Recognition of an acetyltransferase by a helical minibinder

The starting design is a 73-residue minibinder that lies against an acetyltransferase, possibly a single domain of a larger protein. All structures here are computed, and every change in binding comes from a model's assessment of those structures rather than from measurement.

Target sequence: MGKLLGRLLRVLAWLAPIYQFRASVYRKCGVKIGKGVYMGYLVMIDGEYPEFIEIHDWASIGPGVKIMAHSGASPYHQRRRIFHEGPKKVVIGRGAWLAAGATILPGVTVGEGAIVAAGAVVGKDVQPLSLVAGNPARMIQKLEPKKD

Starting binder sequence: MSAMEQFKKEHAELMSRIDNDEGSSLELLLDVFDLVRKYQDELGPSEEYPEEFNERSDEVSDRFLDSLEERLQ

Structure prediction before any mutation:
């Protein structure tokens, strides 16, 4: 898909009233998205390296979440060789929940069933079945299924 | 006829229309939205959707986007 069409489709996804269509747009743009993924409104997924992002089955991506596979360009720093970073893989594990406004930085794996609290900024891997919060995100607690 | 049986019938009809270019891209897009929204309320909260509902809703969305890309080339 051409880069211009992909950008236009991502804007369309922001307006789409069904989350399956929002997810389909990113899948069409090259993001690996499994089955049953919830995709909230206004999600921003890396437009330059979508192939570095995997979102596994049953993950839930809250509104306003940002998932980045690369750091933005800074001509000043690049020209002076102060900073250089290529894309890094991001994995959102099966059933993981990224709450509203969370940010996932390049190279992070969010483990299966983990919860990233609203507004958290995640720069390190998140263990499975863990709740993390804050900026920088820290583990708050382990998650255990409630027994009935 | 159950809601899922009716959804599957309407889904198959829309998939055929998309595959056969039966309608403008805007008409087909709105029909995708209308189909999925119509059955979401009948099937309960999203965490209780049958897996097949989600799979078919993804499928028709993907198929529409493939058709749209082909039309714009």

The binder uses its second and third helices. From helix 2, Leu29 rests on target Leu12 and Phe21, while Phe33, Val36 and Arg37 gather around the target loop running from Ala16 to Ile18. From helix 3, Ser61, Phe64 and Leu65 cover target Phe21, and Leu72 reaches target Leu5. Polar contacts run alongside: binder Asn54 hydrogen-bonds to target Tyr19, and binder Glu51, Asp62, Asp66 and Glu69 form salt bridges with target Lys35, Arg27 and Lys28. Each variant is built from the best design so far, called the baseline, and compared with it.

1. For Val36 to Tyr, the prediction is that binding is down. In the baseline, this helix 2 valine packs against target Ile18. With tyrosine, the complex cannot be placed reliably, so the new contacts are unknown. A long aromatic side chain may be too much for the space, and the valine stays.

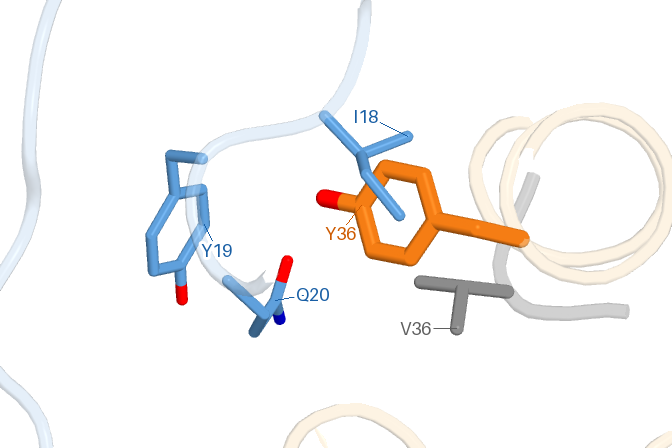
Binder Val36 to Tyr near target Ile18, Tyr19 and Gln20, with the old side chain gray, the new one orange and the target's residues blue. Each close-up shows one of several predicted models, with close polar atoms joined by dashes; only those that persist from model to model count as bonds in the text.

2. With Ser46 to Asp and Glu48 to Lys, the modelled grip on the target tightens. Both lie in the loop before helix 3. Ser46 only grazes target Tyr19, and neither Glu48 nor the new residues make lasting contact. The contacts do not explain the gain, and neither edit can be credited alone. Both enter the baseline.

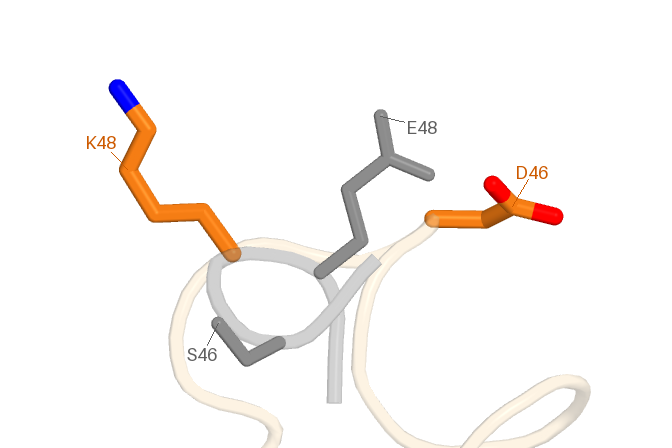
Binder Ser46 to Asp and Glu48 to Lys, with the old binder laid onto the new pose and no target residue close enough to be drawn.

3. If Phe33 is changed to Asn and Leu72 to Val, predicted binding goes down sharply. Phe33 in helix 2 covers target Ala16, Pro17, Ile18 and Phe21, and Leu72 at the end of helix 3 meets target Leu5. The variant has no dependable pose. A small polar amide is probably a poor cover for that nonpolar patch, though the shorter side chain at 72 may also contribute. Both edits are dropped.

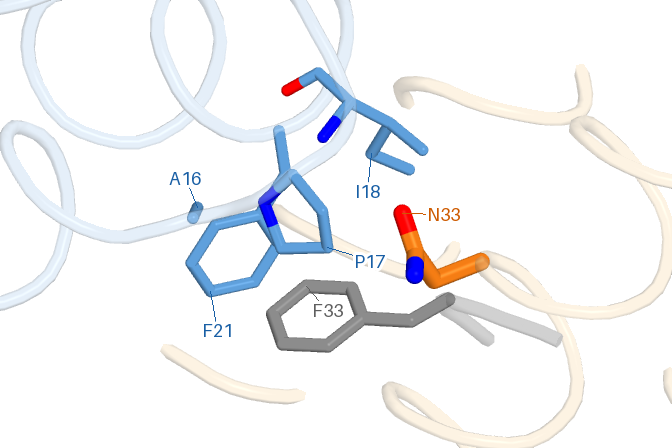
Binder Phe33 to Asn beside target Ala16, Pro17, Ile18 and Phe21, with the variant laid onto the earlier design's pose.

4. For Asp58 to Ser, computed binding improves relative to the baseline. The helix 3 aspartate presses against target Gln20 without forming a salt bridge. Serine just brushes target Gln20 and Ser24, and elsewhere binder Leu29 recovers its starting contact with target Leu12. A smaller, neutral group may let the helices settle while avoiding the cost of stripping water from an unpaired charge. Ser58 is carried forward.

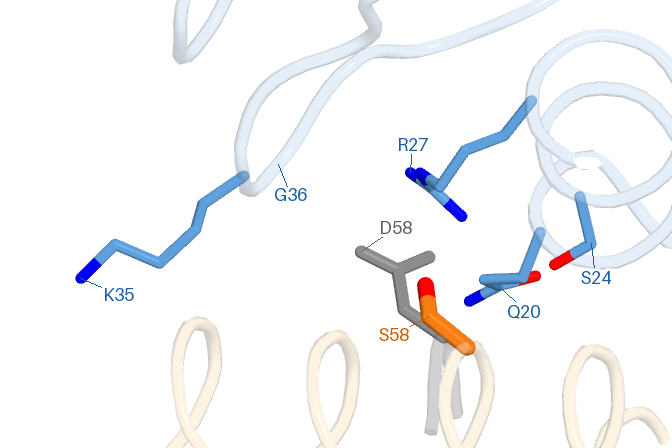
Binder Asp58 to Ser, with target Gln20, Ser24, Arg27, Lys35 and Gly36.

5. The model's call for Ser58 to Tyr with Leu68 to Tyr is that binding is far down. Tyr58 packs against target Gln20, Ala23 and Arg27 and hydrogen-bonds to the backbone of target Val37. Farther along helix 3, Tyr68 gives up leucine's faint contact with target Leu9. Binder Gln40 loses a hydrogen bond to target Gln20, and binder Leu65 and Glu69 leave target Leu9 and Met1, respectively. The new contacts seem to come at the expense of the wider fit, and neither edit is kept.

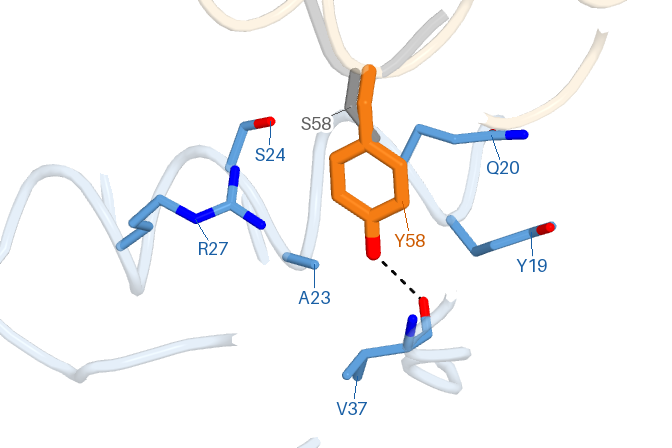
Binder Ser58 to Tyr among target Gln20, Ala23, Arg27 and Val37.

6. With Glu55 to Tyr and Ser58 to Leu, the predicted grip loosens greatly. In helix 3, Glu55 skims target Lys35, whereas Tyr55 finds no regular partner. Leu58 packs on target Gln20, bringing a hydrocarbon against a polar group. A second large loss involving a bigger residue at 58 suggests that space is limited there, but neither variant isolates that position. The baseline stands.

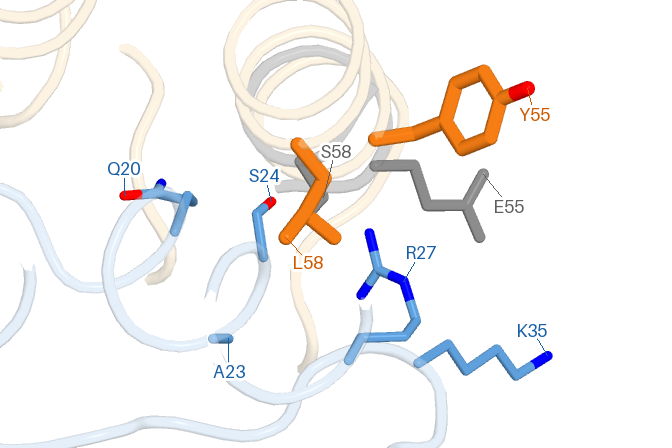
Binder Ser58 to Leu and Glu55 to Tyr, with target Gln20, Ser24, Arg27 and Lys35.

7. If Pro45 becomes Asp and Asn54 becomes Gln, binding is expected to stay put. Loop position 45 has no persistent target contact with either residue. In helix 3, Asn54 by now hydrogen-bonds to target Tyr19 and Gln20, and the longer glutamine retains only the Tyr19 bond. Binder Glu51 regains its salt bridge with target Lys35, which may offset the loss. Neither edit is adopted.

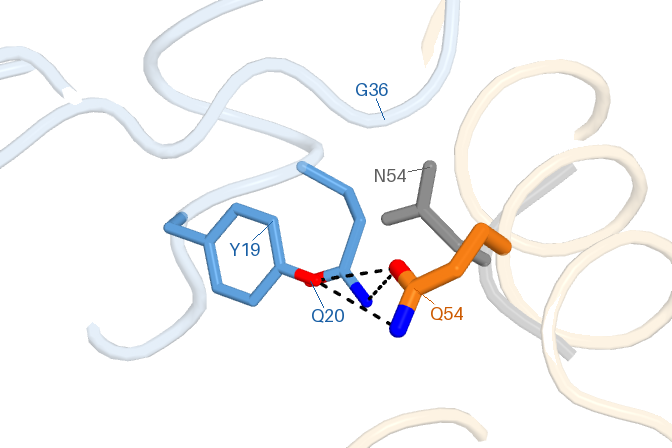
Binder Asn54 to Gln near target Tyr19, Gln20 and Gly36.

8. With Leu43 to Val and Asn54 to Asp, computed binding persists essentially unchanged. Neither leucine nor valine at 43, in helix 2, engages the target steadily. Asp54 preserves the hydrogen bonds to target Tyr19 and Gln20 and also packs against Tyr19. Aspartate has nearly the shape of asparagine and can likewise accept hydrogen bonds, which may explain the easy exchange. The baseline is retained.

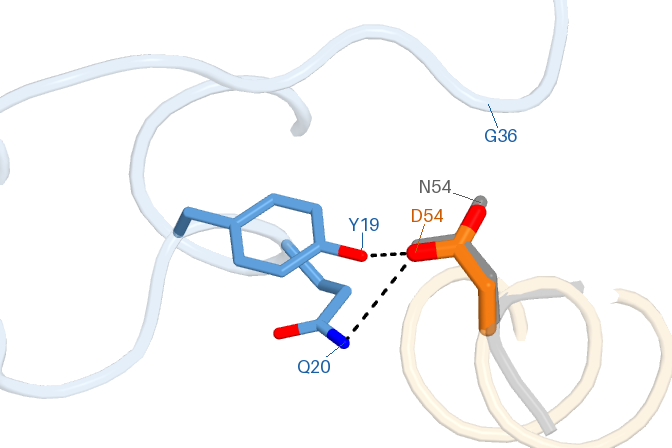
Binder Asn54 to Asp near target Tyr19, Gln20 and Gly36.

9. For Ser61 to Phe, the prediction is that binding is steeply down. The helix 3 serine sits against target Phe21, and the new ring spreads over target Ile18, Gln20 and Phe21. Meanwhile, binder Phe33 and Arg37 lose target Pro17, and binder Leu29 loses target Leu12. The ring appears to act as a wedge that lifts helix 2, so even a nonpolar neighborhood can call for a small residue. Ser61 stays.

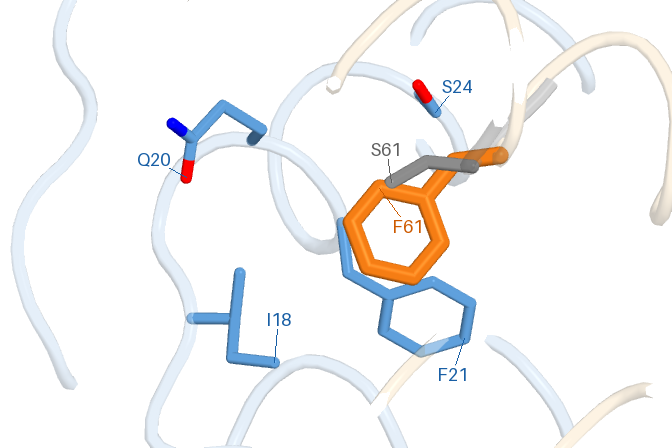
Binder Ser61 to Phe among target Ile18, Gln20, Phe21 and Ser24.

10. The modelled grip of the variant with Pro50 to Ala and Asn54 to Asp tightens. Position 50, early in helix 3, makes no sustained target contact before or after. Asp54 keeps the bond to target Tyr19 and trades the one to target Gln20 for a bond to the backbone of target Gly36. Binder Glu51 again pairs with target Lys35. Since Asp54 brought no gain alongside Val43, alanine may help by letting the helix adjust, although Ala50 is never tested alone. Both edits join the baseline.

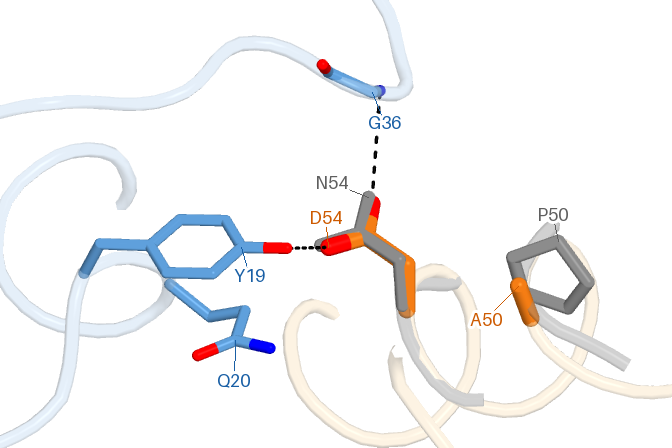
Binder Asn54 to Asp and Pro50 to Ala, with target Tyr19, Gln20 and Gly36.

11. If Glu55 is changed to Gln, predicted binding stays about where it is. In the current baseline, Glu55 forms a salt bridge with target Lys35, and the neutral amide holds no steady contact. The bridge seems to add little, perhaps because water competes for it or because binder Glu51 already serves the same lysine. Glu55 remains.

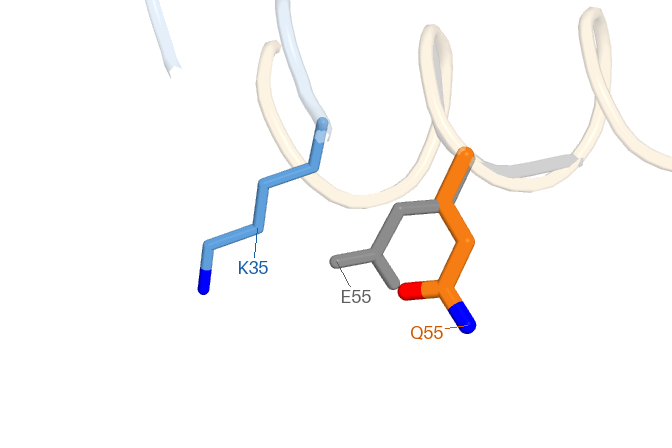
Binder Glu55 to Gln beside target Lys35.

12. For Glu55 to Val, computed binding again matches the baseline closely. The short, nonpolar valine also gives up the bridge to target Lys35 and gains nothing in its place. Similar results from such different replacements suggest that neither charge nor reach is essential here. The edit is not carried forward.

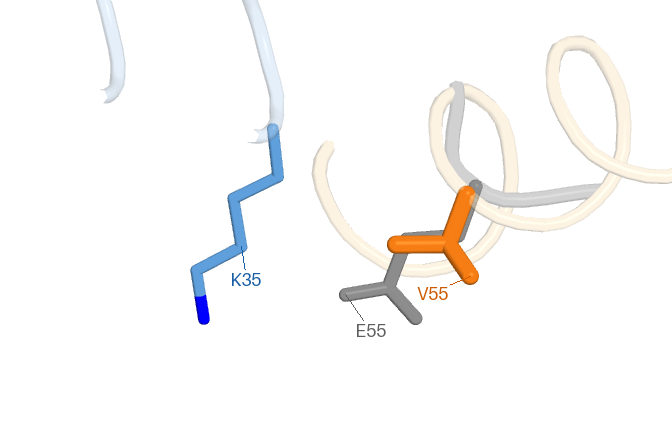
Binder Glu55 to Val beside target Lys35.

13. The model's call for Leu29 to Ile is that binding is flat. Both isomers pack against target Leu12 and Phe21 from helix 2. This spot appears to accept a medium-sized hydrocarbon with either branching pattern. The baseline keeps leucine.

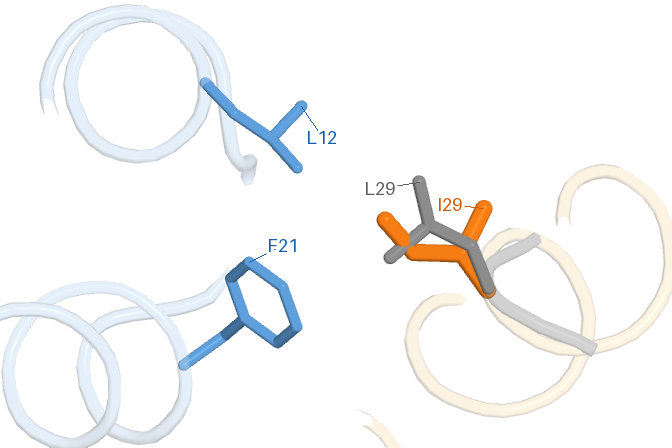
Binder Leu29 to Ile against target Leu12 and Phe21.

14. With Val36 to Phe, the predicted grip loosens markedly. Phenylalanine still packs on target Ile18, but binder Arg37 loses that residue and binder Gln40 loses its hydrogen bond to target Gln20. Taken with the tyrosine variant, this points to the bulk of the ring as the likely difficulty, with or without a hydroxyl. Val36 is retained.

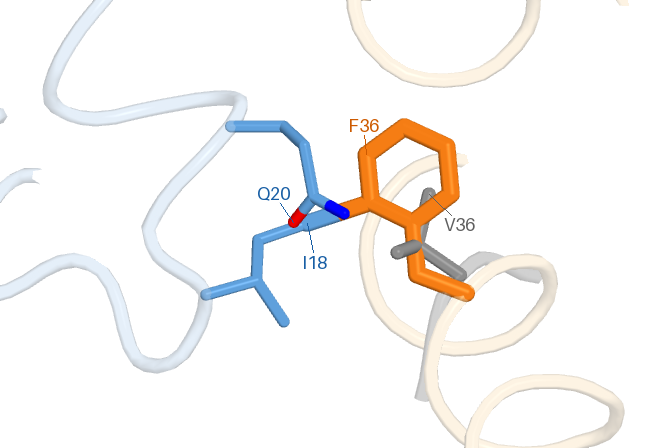
Binder Val36 to Phe near target Ile18 and Gln20.

15. If Asp62 becomes Gln and Leu68 becomes Phe, binding is expected to hold roughly level. Asp62 in helix 3 hydrogen-bonds to target Ser24 and forms a salt bridge with target Arg27, whereas glutamine merely brushes these and target Lys28. Binder Asp54 also loses its bond to target Gly36. Phe68, however, packs against target Leu9, which leucine hardly reaches. Added nonpolar contact may balance the polar losses, or both effects may be small. Neither edit is kept.

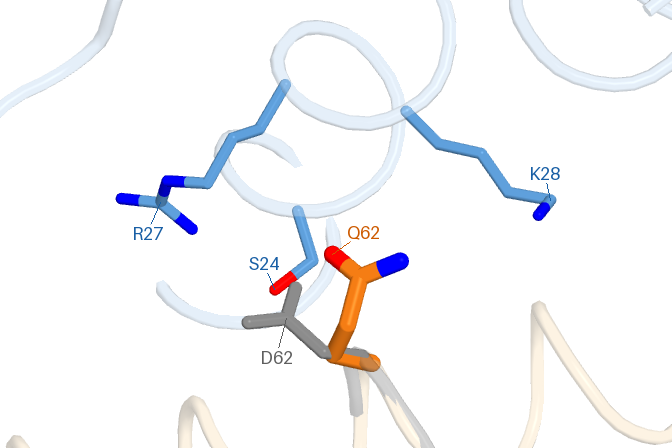
Binder Asp62 to Gln near target Ser24, Arg27 and Lys28.

16. With Phe33 to Leu and Leu68 to Lys, computed binding deteriorates severely. Leu33 still meets target Pro17, Ile18 and Phe21 but falls short of target Ala16. Lys68 exchanges a light touch on target Leu9 for packing on target Leu5, bringing a charge near nonpolar surface. Either the reduced coverage or the charge could be responsible, and the baseline stands.

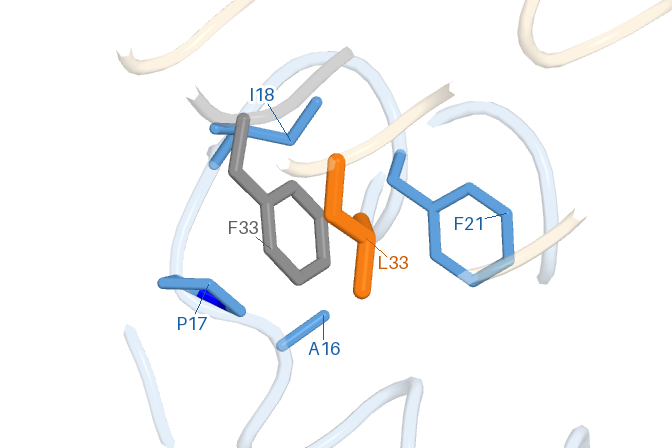
Binder Phe33 to Leu beside target Ala16, Pro17, Ile18 and Phe21.

17. For Leu65 to Trp with Glu69 to Asp, the prediction is that binding is far down. Both lie in helix 3. Trp65 keeps leucine's contacts with target Leu9, Phe21, Ser24, Val25 and Lys28 and hydrogen-bonds to Ser24, while binder Asp62 loses its own bond to that serine. Asp69 retains the salt bridge to target Lys28 but loses glutamate's packing on target Met1, Leu5 and Lys28 and its bond to the Met1 backbone. Crowding at 65, lost reach at 69, or both may account for the drop. The edits are discarded.

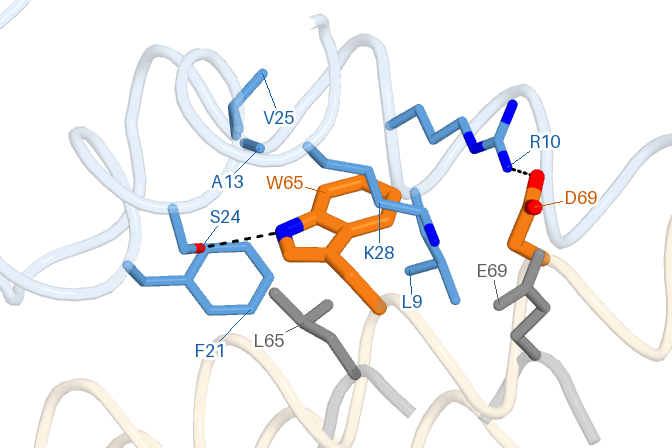
Binder Leu65 to Trp and Glu69 to Asp, with target Leu9, Phe21, Ser24, Val25 and Lys28.

18. The modelled grip of the Gln40 to Met variant neither tightens nor loosens appreciably. The helix 2 glutamine hydrogen-bonds to target Gln20, while methionine only grazes target Tyr19 and Gln20. The bond appears dispensable, so its loss in earlier variants may have been a symptom of a disturbed fit. Gln40 stays.

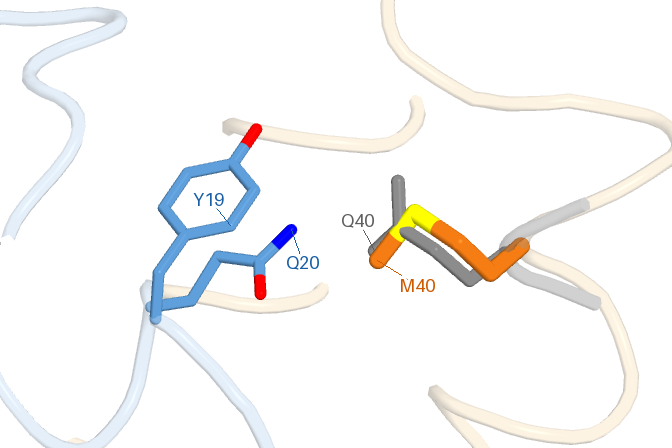
Binder Gln40 to Met near target Tyr19 and Gln20.

The best design overall is variant 10, which carries Ser46 to Asp, Glu48 to Lys, Pro50 to Ala, Asn54 to Asp and Asp58 to Ser. It is predicted to bind far better than the starting design, and its interface is modelled with confidence.

Final binder sequence: MSAMEQFKKEHAELMSRIDNDEGSSLELLLDVFDLVRKYQDELGPDEKYAEEFDERSSEVSDRFLDSLEERLQ

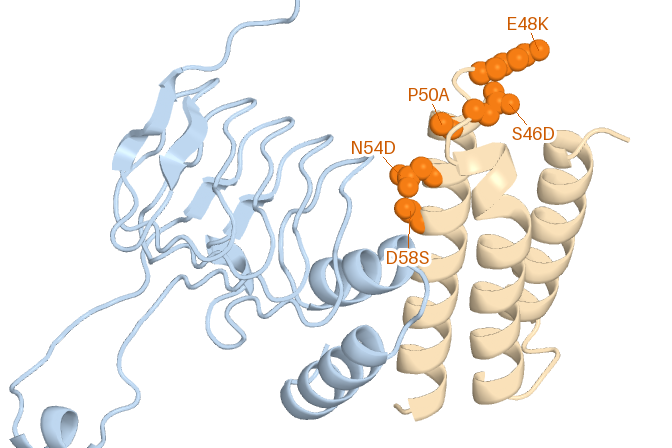
The whole final complex, with the target pale blue, the binder pale orange and the side chains that differ from the start as orange spheres.

For this target, the predictions favor a closely fitted nonpolar core over target Leu9, Leu12, Pro17, Ile18, Phe21 and Val25. On the binder, that means leucine or isoleucine at 29, a compact valine at 36 and a small serine at 61. Phe33, Leu65 and the long acidic Glu69 also appear worth preserving, although they were only changed in pairs with other positions.

At the polar edge, the predictions favor a small neutral residue at 58, facing target Gln20, and a hydrogen-bond acceptor at 54, facing target Tyr19. The best design has aspartate there together with Ala50, and Asp46 with Lys48 in the preceding loop. Acidic side chains complement target Arg27, Lys28 and Lys35, but the salt bridge from binder position 55 and the hydrogen bond from position 40 can each be lost at little predicted cost. The clearest things to avoid are aromatic rings at 36 and 61 and, less certainly, bulk at 58 and 65. A larger side chain can touch more of this target and still lower predicted binding, apparently by displacing neighbors that already fit.